The target is ferrous iron transport protein A from Actinomycetes.

Target sequence: MGLWLGKPMRHTLQCMDADASTLAALPVGSRAVIETPLLDRARVRRLAELGLRAGTEVLVLHRTAGGGRVIAVQDARIALDRSTLRALPARSLPVGPA

Starting antibody Fv, with VH and VL each numbered sequentially: VH: EVQLQQSGPELVQPGASVKISCKTSGYDFTEELMHWVKQSHGKSLEWIGGIDPVTGETSYKQSFKDKATLTVDKSSSTAYMELNSLTSEDSAVYYCATDSQKYWGQGTLVTVSA VL: DILLTQSPAILSVSPGERVSFSCRASQSVGYALHWFQQRINGSPRLLIEYGSRSASGIPSRFSGSGSGTDFTLTINSVESEDIADYYCQQDYNDIWTFGSGTKLEIK

This is the structural model for those sequences.
Amino acid sequence: MGLWLGKPMRHTLQCMDADASTLAALPVGSRAVIETPLLDRARVRRLAELGLRAGTEVLVLHRTAGGGRVIAVQDARIALDRSTLRALPARSLPVGPA
Amino acid sequence: EVQLQQSGPELVQPGASVKISCKTSGYDFTEELMHWVKQSHGKSLEWIGGIDPVTGETSYKQSFKDKATLTVDKSSSTAYMELNSLTSEDSAVYYCATDSQKYWGQGTLVTVSA
Amino acid sequence: DILLTQSPAILSVSPGERVSFSCRASQSVGYALHWFQQRINGSPRLLIEYGSRSASGIPSRFSGSGSGTDFTLTINSVESEDIADYYCQQDYNDIWTFGSGTKLEIK
């Protein structure tokens, strides 16, 4: 189930895109802000205990085997499997000045 | 201590094939993708491809798709690269490296005799 | 294809000087830009990952900055052991691309 955000749409009347961007789709080296995970309440709570809650900024690091990725949350590095990455809606942040 | 130990140097004839090994220890082999890199004498590094040791899925730079074949053996924690139809242009040092790029093999010199 | 342009090709400096290596990407790579040292007959050694993050065990005289398309590696006081080739590398698109390298020479 995709997250509907109520964003302004172009001239089409499609209000929600079921293919909302997730951490799984972001390139290595992307900064992003995660949104509420699309998982059951128990798993959402476990992710929040790791520091992965709505509004958390992450940096997408290298891949892991099986389609996972390592992400950075401040100084911590967390490995997430593919299914979890696909369940984490995320909004890319612009690249800052050097 | 993490180690990526590559097989020894190869001196081969044009048209032959060679299979280079990269034996890993000190970390979980199934944790990271493994990559292979070519470095010709006096030149920069050139990515050949990578392999996912869990799924066996490979990706190759287009110029190497018909040249290199990447495989893994999970039971021995070893990655392999086979180079076929060798020419003098394939003479180089070849490295294995983890996806994080923290760990590199010592390199394997392949020399294709003229 | 993403191209990485390193400049200059050769840096020749005295011990103790501050030096900077430039790497420019043909399109944005976000923070997916990494720096390597390669000494003669050695394997590449990761120095800086993700633009500015120091790899484990790397001397503090090495630092990195930049994001997007323009990246810099800096050695704030060059030592004789720093004689090497230096490469930038990107993996933003899951394809590794290396720059052509900058050779550091010590006078």
């Amino acid at each position: 189930m995709g997250l509907w955000l109520g964003k302004p749409m172009r001239h089409t009347l499609q209000c929600m895109d079921a293919d909302a961007s997730t951490l799984a789709a972001l390139p290595v080296g992307s900064r992003a802000v995660i949104e509420t995970p699309l998982l059951d309440r128990a798993r959402v709570r476990r992710l929040a205990e790791l520091g992965l809650r709505a509004g958390t900024e992450v940096l997408v690091l290298h891949r892991t085997a099986g389609g996972g990725r390592v992400i950075a949350v401040q100084d911590a590095r967390i490995a997430l499997d593919r299914s979890t990455l696909r369940a984490l809606p995320a909004r890319s942040l612009p690249v800052g000045p050097a | 201590e993490v180690q990526l130990q590559q097989s020894g140097p190869e001196l081969v004839q044009p048209g032959a094939s060679v299979k280079i090994s990269c034996k890993t220890s000190g970390y979980d082999f199934t944790e990271e993708l493994m990559h292979w890199v070519k470095q010709s004498h006096g030149k920069s590094l050139e990515w050949i491809g990578g392999i996912d040791p869990v799924t066996g899925e490979t990706s190759y730079k287009q110029s190497f798709k018909d040249k290199a074949t990447l495989t893994v053996d999970k039971s021995s924690s070893t990655a392999y690269m086979e180079l076929n139809s060798l020419t003098s242009e394939d003479s180089a040092v070849y490295y294995c490296a983890t996806d994080s790029q923290k760990y590199w093999g010592q390199g394997t010199l392949v020399t294709v005799s003229a | 294809d993403i191209l990485l342009t390193q400049s200059p090709a050769i840096l020749s400096v005295s011990p103790g000087e501050r030096v900077s290596f430039s790497c420019r990407a043909s399109q944005s790579v976000g923070y997916a830009l990494h720096w390597f040292q390669q000494r003669i007959n050695g394997s590449p050694r990761l120095l800086i990952e993700y633009g500015s993050r120091s790899a484990s065990g790397i001397p503090s005289r090495f630092s990195g900055s930049g994001s997007g398309t323009d990246f810099t590696l800096t050695i704030n006081s060059v030592e004789s052991e720093d004689i090497a080739d230096y490469y930038c590398q990107q993996d933003y698109n899951d394809i590794w691309t290396f720059g052509s390298g900058t050779k550091l020479e010590i006078k």

Every structure and binding outcome described here is a computational prediction, not a measurement.

Q: VH E31 makes a backbone-to-backbone hydrogen bond with target A65. What does E to K at position 31 do?

A: Predicted affinity is essentially unchanged, so the starting design remains the parent sequence, on which mutants are built. Lysine keeps the bond, which needs no particular side chain, and this probably explains why reversing the charge is tolerated.

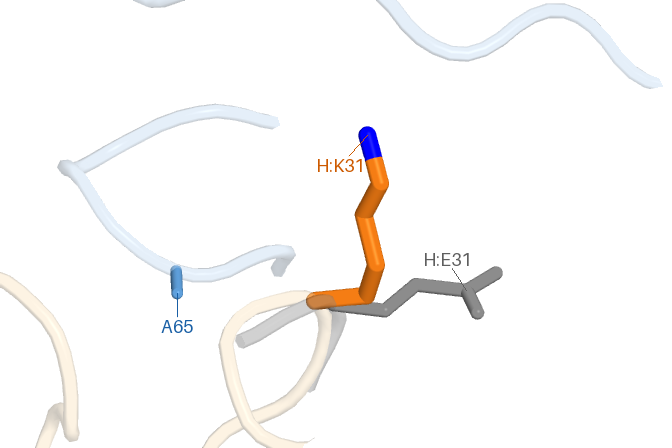
VH E to K at position 31 beside target A65, with the old side chain gray, the new one orange and the target blue. Only one of the repeated predictions is pictured each time, with dashes for its possible hydrogen bonds; a bond that most other predictions lack is treated as absent in the text.

Q: VL Y92 rests against target P27. What if Y to R at position 92 accompanies the same VH replacement, E to K at position 31?

A: Predicted affinity rises, and both replacements enter the parent sequence. VL R92 still touches target P27 and adds a hydrogen bond to the backbone of target V28. Since the lysine alone was neutral, arginine and its new bond probably account for the gain.

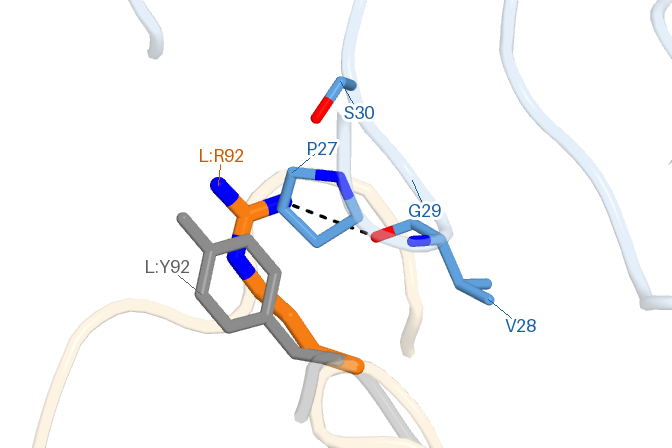
VL Y to R at position 92, with target P27, V28, G29 and S30.

Q: VL Y31 lies against target G29, R31, L59 and V95, hydrogen bonding to the first two, while VL A32 contacts target V28. What follows from Y to E at position 31 with A to S at position 32?

A: Predicted affinity falls sharply, and the parent sequence is kept. No reliable bound structure emerges. Both replacements add polarity beside hydrophobic target residues, so either could be responsible.

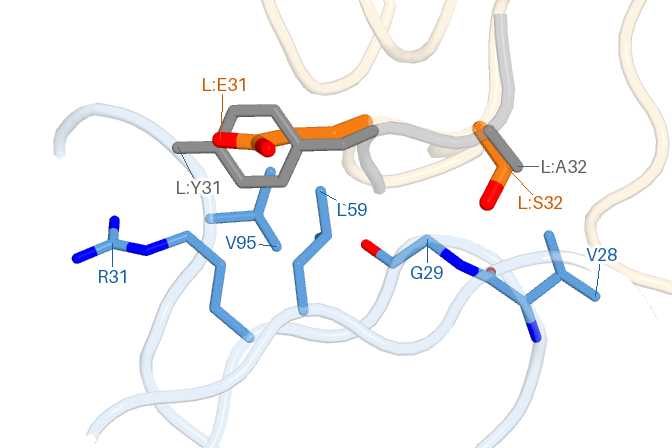
VL Y to E at position 31 and A to S at position 32, overlaid on the parent pose near target V28, G29, R31, L59 and V95.

Q: VH D52 touches target A65 and bonds to the backbone of target G66; VL D94 forms salt bridges with target R63 and R69. How does a mutant fare with VH D to A at position 52 and VL D to S at position 94?

A: The pair is predicted to diminish binding greatly and is dropped. The mutant cannot be placed with confidence. Removing both carboxylates plausibly costs a hydrogen bond and charge pairing, in unknown shares.

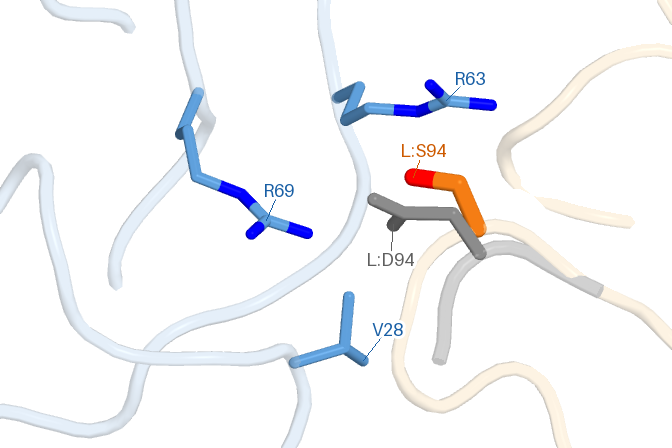
VL D to S at position 94, overlaid on the parent pose near target V28, R63 and R69.

Q: VH D52 meets target A65 and G66, whereas VL D91 only grazes target V28. What about VH D to E at position 52 with VL D to Y at position 91?

A: Predicted affinity decreases steeply, and neither replacement is kept. The bound arrangement is uncertain. Glutamate may be too long for the bond to the target loop, or tyrosine may crowd the interface.

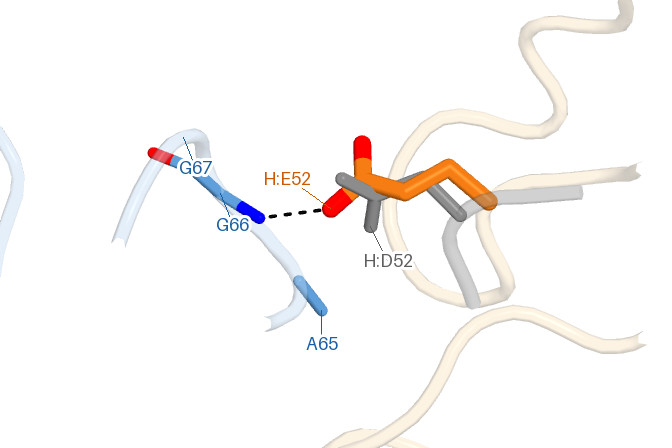
VH D to E at position 52, with target A65, G66 and G67.

Q: VL E49, a framework residue, forms a salt bridge with target R77. What happens when E to L at position 49 joins VH D to E at position 52, beside target A65 and G66?

A: Predicted affinity falls far below that of the parent sequence, which stands. There is no dependable pose to inspect. Leucine cannot form the salt bridge, but the VH glutamate, shared with the previous mutant, is also suspect.

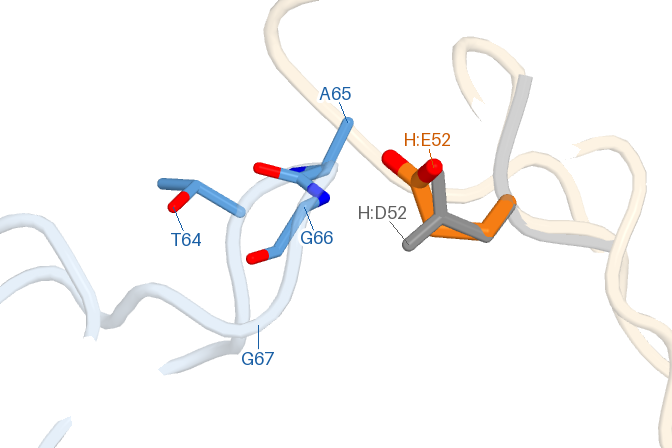
VH D to E at position 52, overlaid on the parent pose near target T64, A65, G66 and G67.

Q: VL Y31 hydrogen bonds to target R31, and VL Y50 contacts target L59 and L61 while bonding to the backbone of target H62. What does Y to F at positions 31 and 50 do?

A: A large decrease in predicted affinity rules this mutant out, and its placement is unresolved. Phenylalanine keeps the ring but lacks the hydroxyl, suggesting that at least one of these hydroxyls matters.

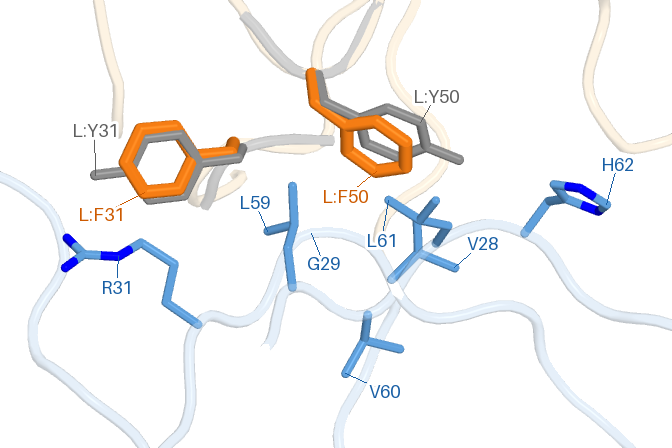
VL Y to F at positions 31 and 50, overlaid on the parent pose near target G29, R31, L59, L61 and H62.

Q: VH E32 leans on target H62. What is the effect of E to D at position 32?

A: Predicted affinity holds about level, and the parent sequence stays. The shorter aspartate only brushes target H62, R63 and A65, so glutamate's closer contact seems to contribute little here.

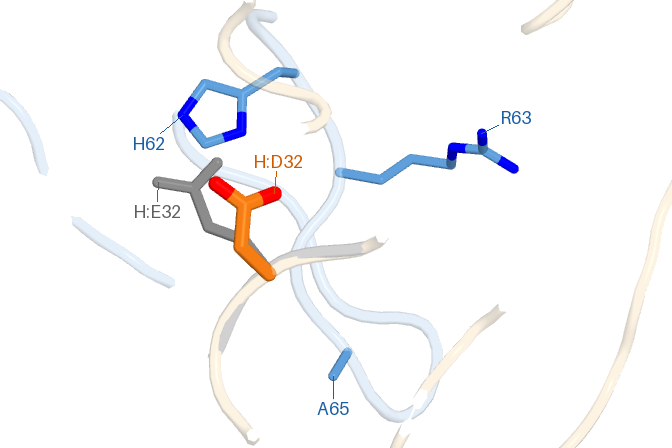
VH E to D at position 32, with target H62, R63 and A65.

Q: VL Y31 spans target G29, R31, L59 and V95. How does Y to V at position 31 fare alone?

A: Predicted affinity falls steeply, so tyrosine stays. No convincing complex is modelled. Valine is hydrophobic but probably too short to cover this patch, and its side chain cannot hydrogen bond.

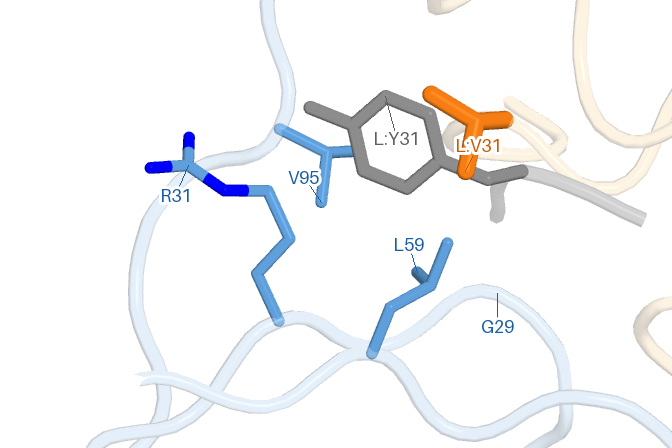
VL Y to V at position 31, with target G29, R31, L59 and V95.

Q: VH L33 lies along target R63, and VL Y31 covers the patch around target G29. What comes of VH L to V at position 33 with VL Y to T at position 31?

A: Together they are predicted to diminish binding severely and are discarded. The mutant has no well-defined pose. Losing the tyrosine could suffice, as the previous mutant suggests, though the VH replacement may contribute.

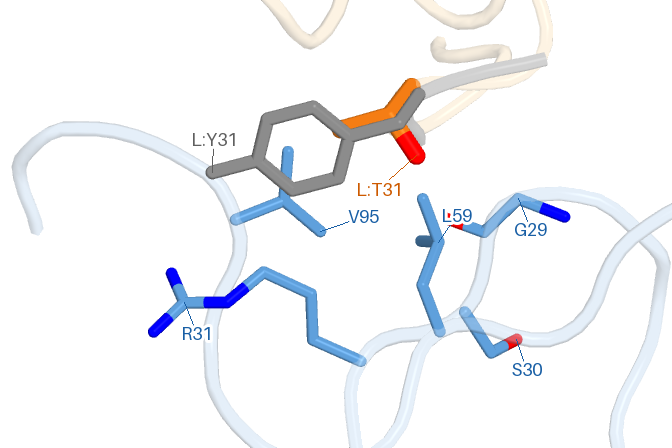
VL Y to T at position 31, overlaid on the parent pose near target G29, S30, R31, L59 and V95.

Q: VL D91 scarcely reaches target V28. What does D to S at position 91 do?

A: Predicted affinity increases, and this mutant becomes the parent sequence. Serine touches target V28 just as lightly, while VH V54 gains contact with target G66. The local contacts do not explain the gain; removing a charge near a hydrophobic residue may lower the cost of shedding water.

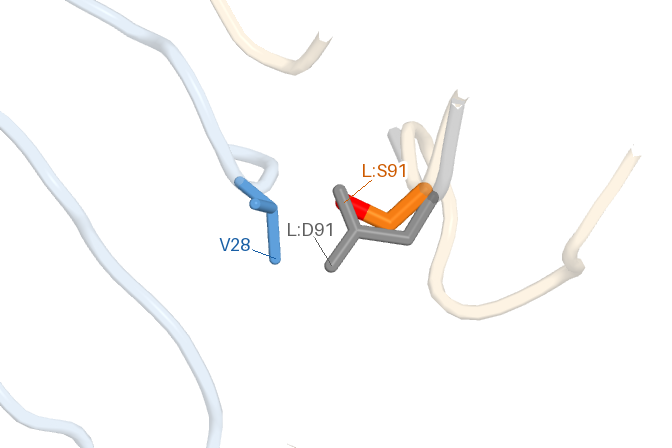
VL D to S at position 91, with target V28.

Q: VH L33 contacts target R63, and VL G30 skims target G29 and V95. What results from VH L to D at position 33 with VL G to Y at position 30?

A: Predicted affinity decreases, leaving the parent sequence in place. VL Y30 settles against target V95, but VH D33 only grazes target R63, T64 and A65. VH V54 also loses target G66, and VL D94 loses its salt bridge to target R69. These losses may outweigh the added contact.

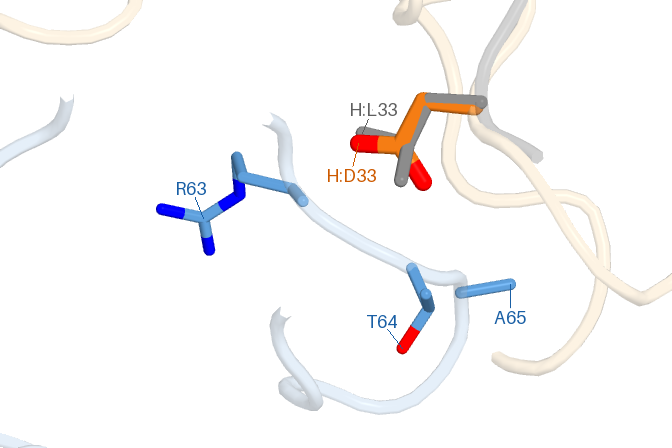
VH L to D at position 33, with target R63, T64 and A65.

Q: VH D99 forms a salt bridge with target R63 and bonds to its backbone. VL R53 touches target L59, bonds to the backbone of target Q74 and sits near target R77. What about VH D to L at position 99 with VL R to M at position 53?

A: The pair is predicted to boost binding and joins the parent sequence. Both new residues make only faint contact, VH L99 with target H62 and VL M53 with target L59, A72 and R77. VH E32 gains a hydrogen bond to target H62, VH L33 shifts from target R63 to T64, and VL D94 loses its bridge to target R69. Relieving repulsion near target R77 may help, but neither replacement is tested alone.

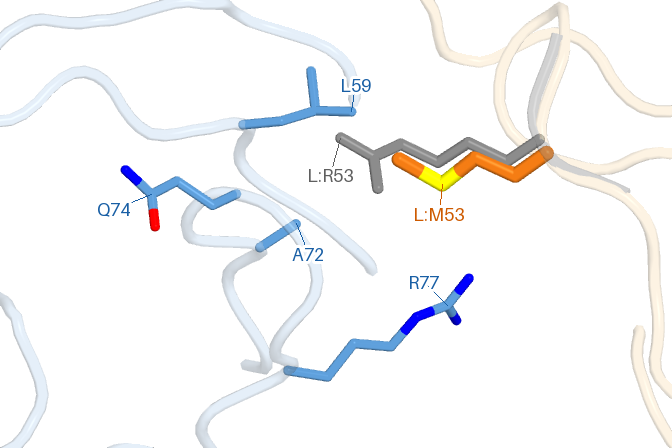
VL R to M at position 53, with target L59, A72, Q74 and R77.

Q: VL D94 sits against target R63 in a salt bridge. What happens with D to E at position 94?

A: Predicted affinity hardly moves, and aspartate is retained. Glutamate finds no lasting target contact, while VL S67 picks up target V95. The salt bridge appears dispensable in this parent sequence, unless that new contact compensates.

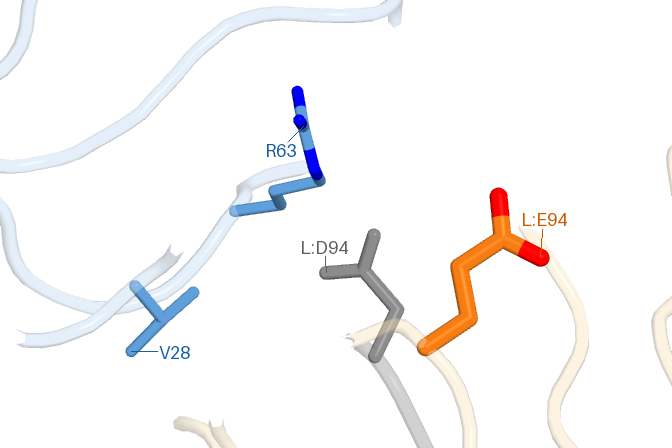
VL D to E at position 94, with target V28 and R63.

Q: VH L33 now touches target T64 and A65, and VL S91 brushes target V28. What follows from VH L to R at position 33 with VL S to N at position 91?

A: Predicted affinity is about the same, so the parent sequence stands. VH R33 lies against target R63 and T64, and VL N91 lightly meets target V28 and H62. Arginine's long hydrocarbon stem may stand in for leucine.

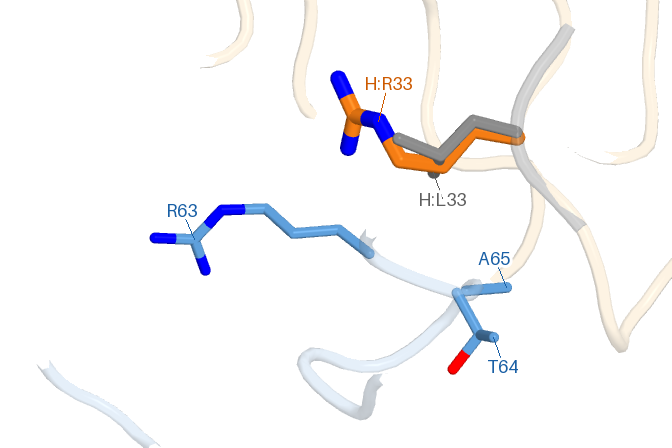
VH L to R at position 33, with target R63, T64 and A65.

Q: VL Y31 now contacts target G29, R31 and L59 and bonds to the backbones of target G29 and G96. What does Y to V at position 31 do in this parent sequence?

A: Predicted affinity falls, and the replacement is rejected. This time a pose is modelled: valine keeps the backbone bond and contact with target G29 and still touches target L59, but loses target R31 and G96. Tyrosine's reach again seems to matter.

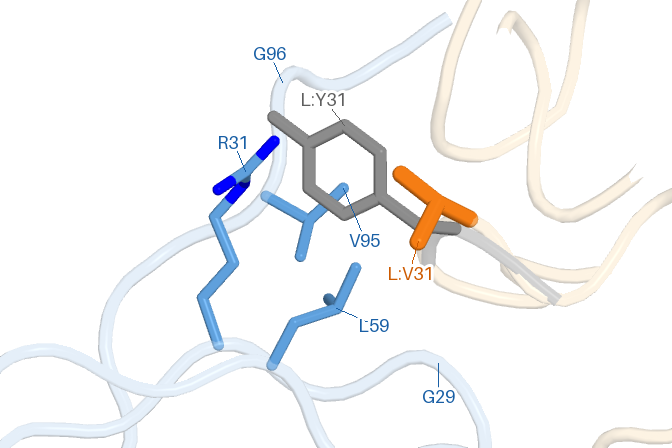
VL Y to V at position 31, with target G29, R31, L59, V95 and G96.

Q: VL V29 grazes target V28 and G29, beside the patch covered by VL Y31. How does V to W at position 29 fare with Y to Q at position 31?

A: Predicted affinity decreases greatly, and neither is carried forward. VL W29 skims target V28. VL Q31 keeps most of tyrosine's contacts but lacks the bond to target G96, and VL R92 loses a hydrogen bond to target S30. The missing ring, a loop distorted by tryptophan, or both could be responsible.

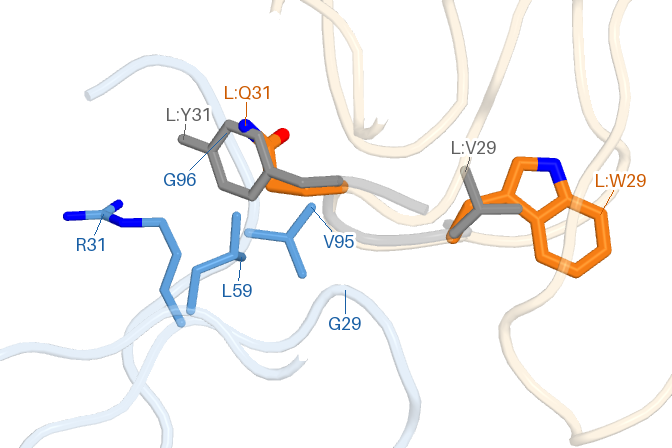
VL Y to Q at position 31 and V to W at position 29, with target G29, R31, L59, V95 and G96.

Q: VL Y50 rests on target V28 and L61 and bonds to the backbone of target H62. What does Y to R at position 50 do?

A: It is predicted to diminish binding drastically, so tyrosine remains. No trustworthy pose results. Arginine probably suits this hydrophobic patch poorly and may be repelled by target R77.

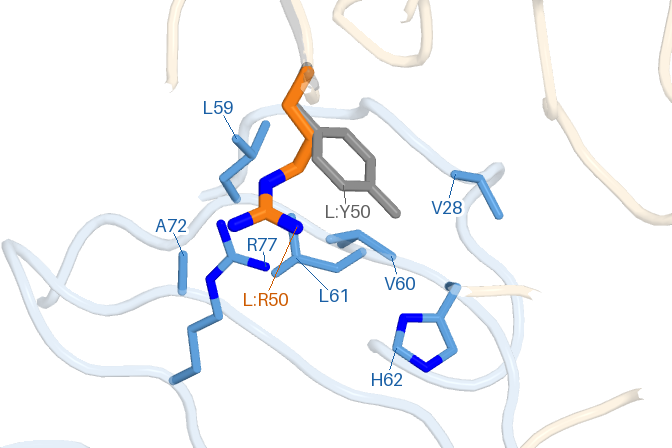
VL Y to R at position 50, overlaid on the parent pose near target V28, L59, L61, H62 and R77.

The best design has far higher predicted affinity than the start and a confidently modelled interface. Its VH carries E to K at position 31 and D to L at position 99. Its VL carries R to M at position 53, D to S at position 91 and Y to R at position 92.

Final sequence: VH: EVQLQQSGPELVQPGASVKISCKTSGYDFTKELMHWVKQSHGKSLEWIGGIDPVTGETSYKQSFKDKATLTVDKSSSTAYMELNSLTSEDSAVYYCATLSQKYWGQGTLVTVSA VL: DILLTQSPAILSVSPGERVSFSCRASQSVGYALHWFQQRINGSPRLLIEYGSMSASGIPSRFSGSGSGTDFTLTINSVESEDIADYYCQQSRNDIWTFGSGTKLEIK

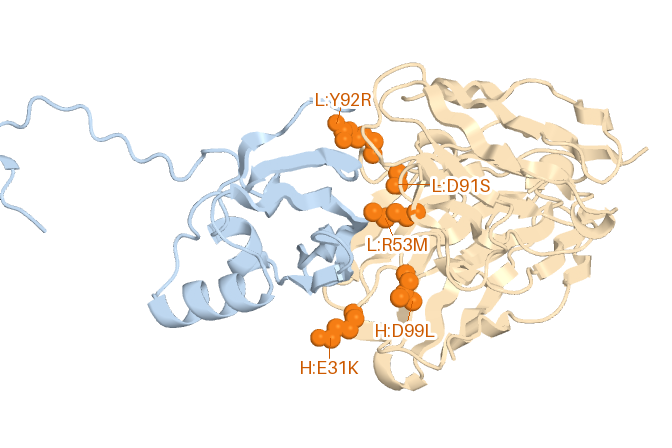
The whole final complex, with the target pale blue, the binder pale orange and side chains that differ from the start as orange spheres.

The predictions favor a binder that covers this target's hydrophobic residues while hydrogen bonding to its backbone. Tyrosine does both at VL 31, over target G29, R31 and L59, and at VL 50, over target V28, L61 and H62. Arginine is favored at VL 92, along target P27 to S30, as is a small, neutral polar residue at VL 91.

Paired replacements give less direct support for aspartate at VH 52 beside target A65 and G66, glutamate at VL 49 facing target R77, and uncharged residues at VL 53 and VH 99. VH 31, VH 32 and VL 94 tolerate the single replacements tried. For predicted affinity, the main things to avoid are shrinking or charging the two VL tyrosines and removing both of their hydroxyls.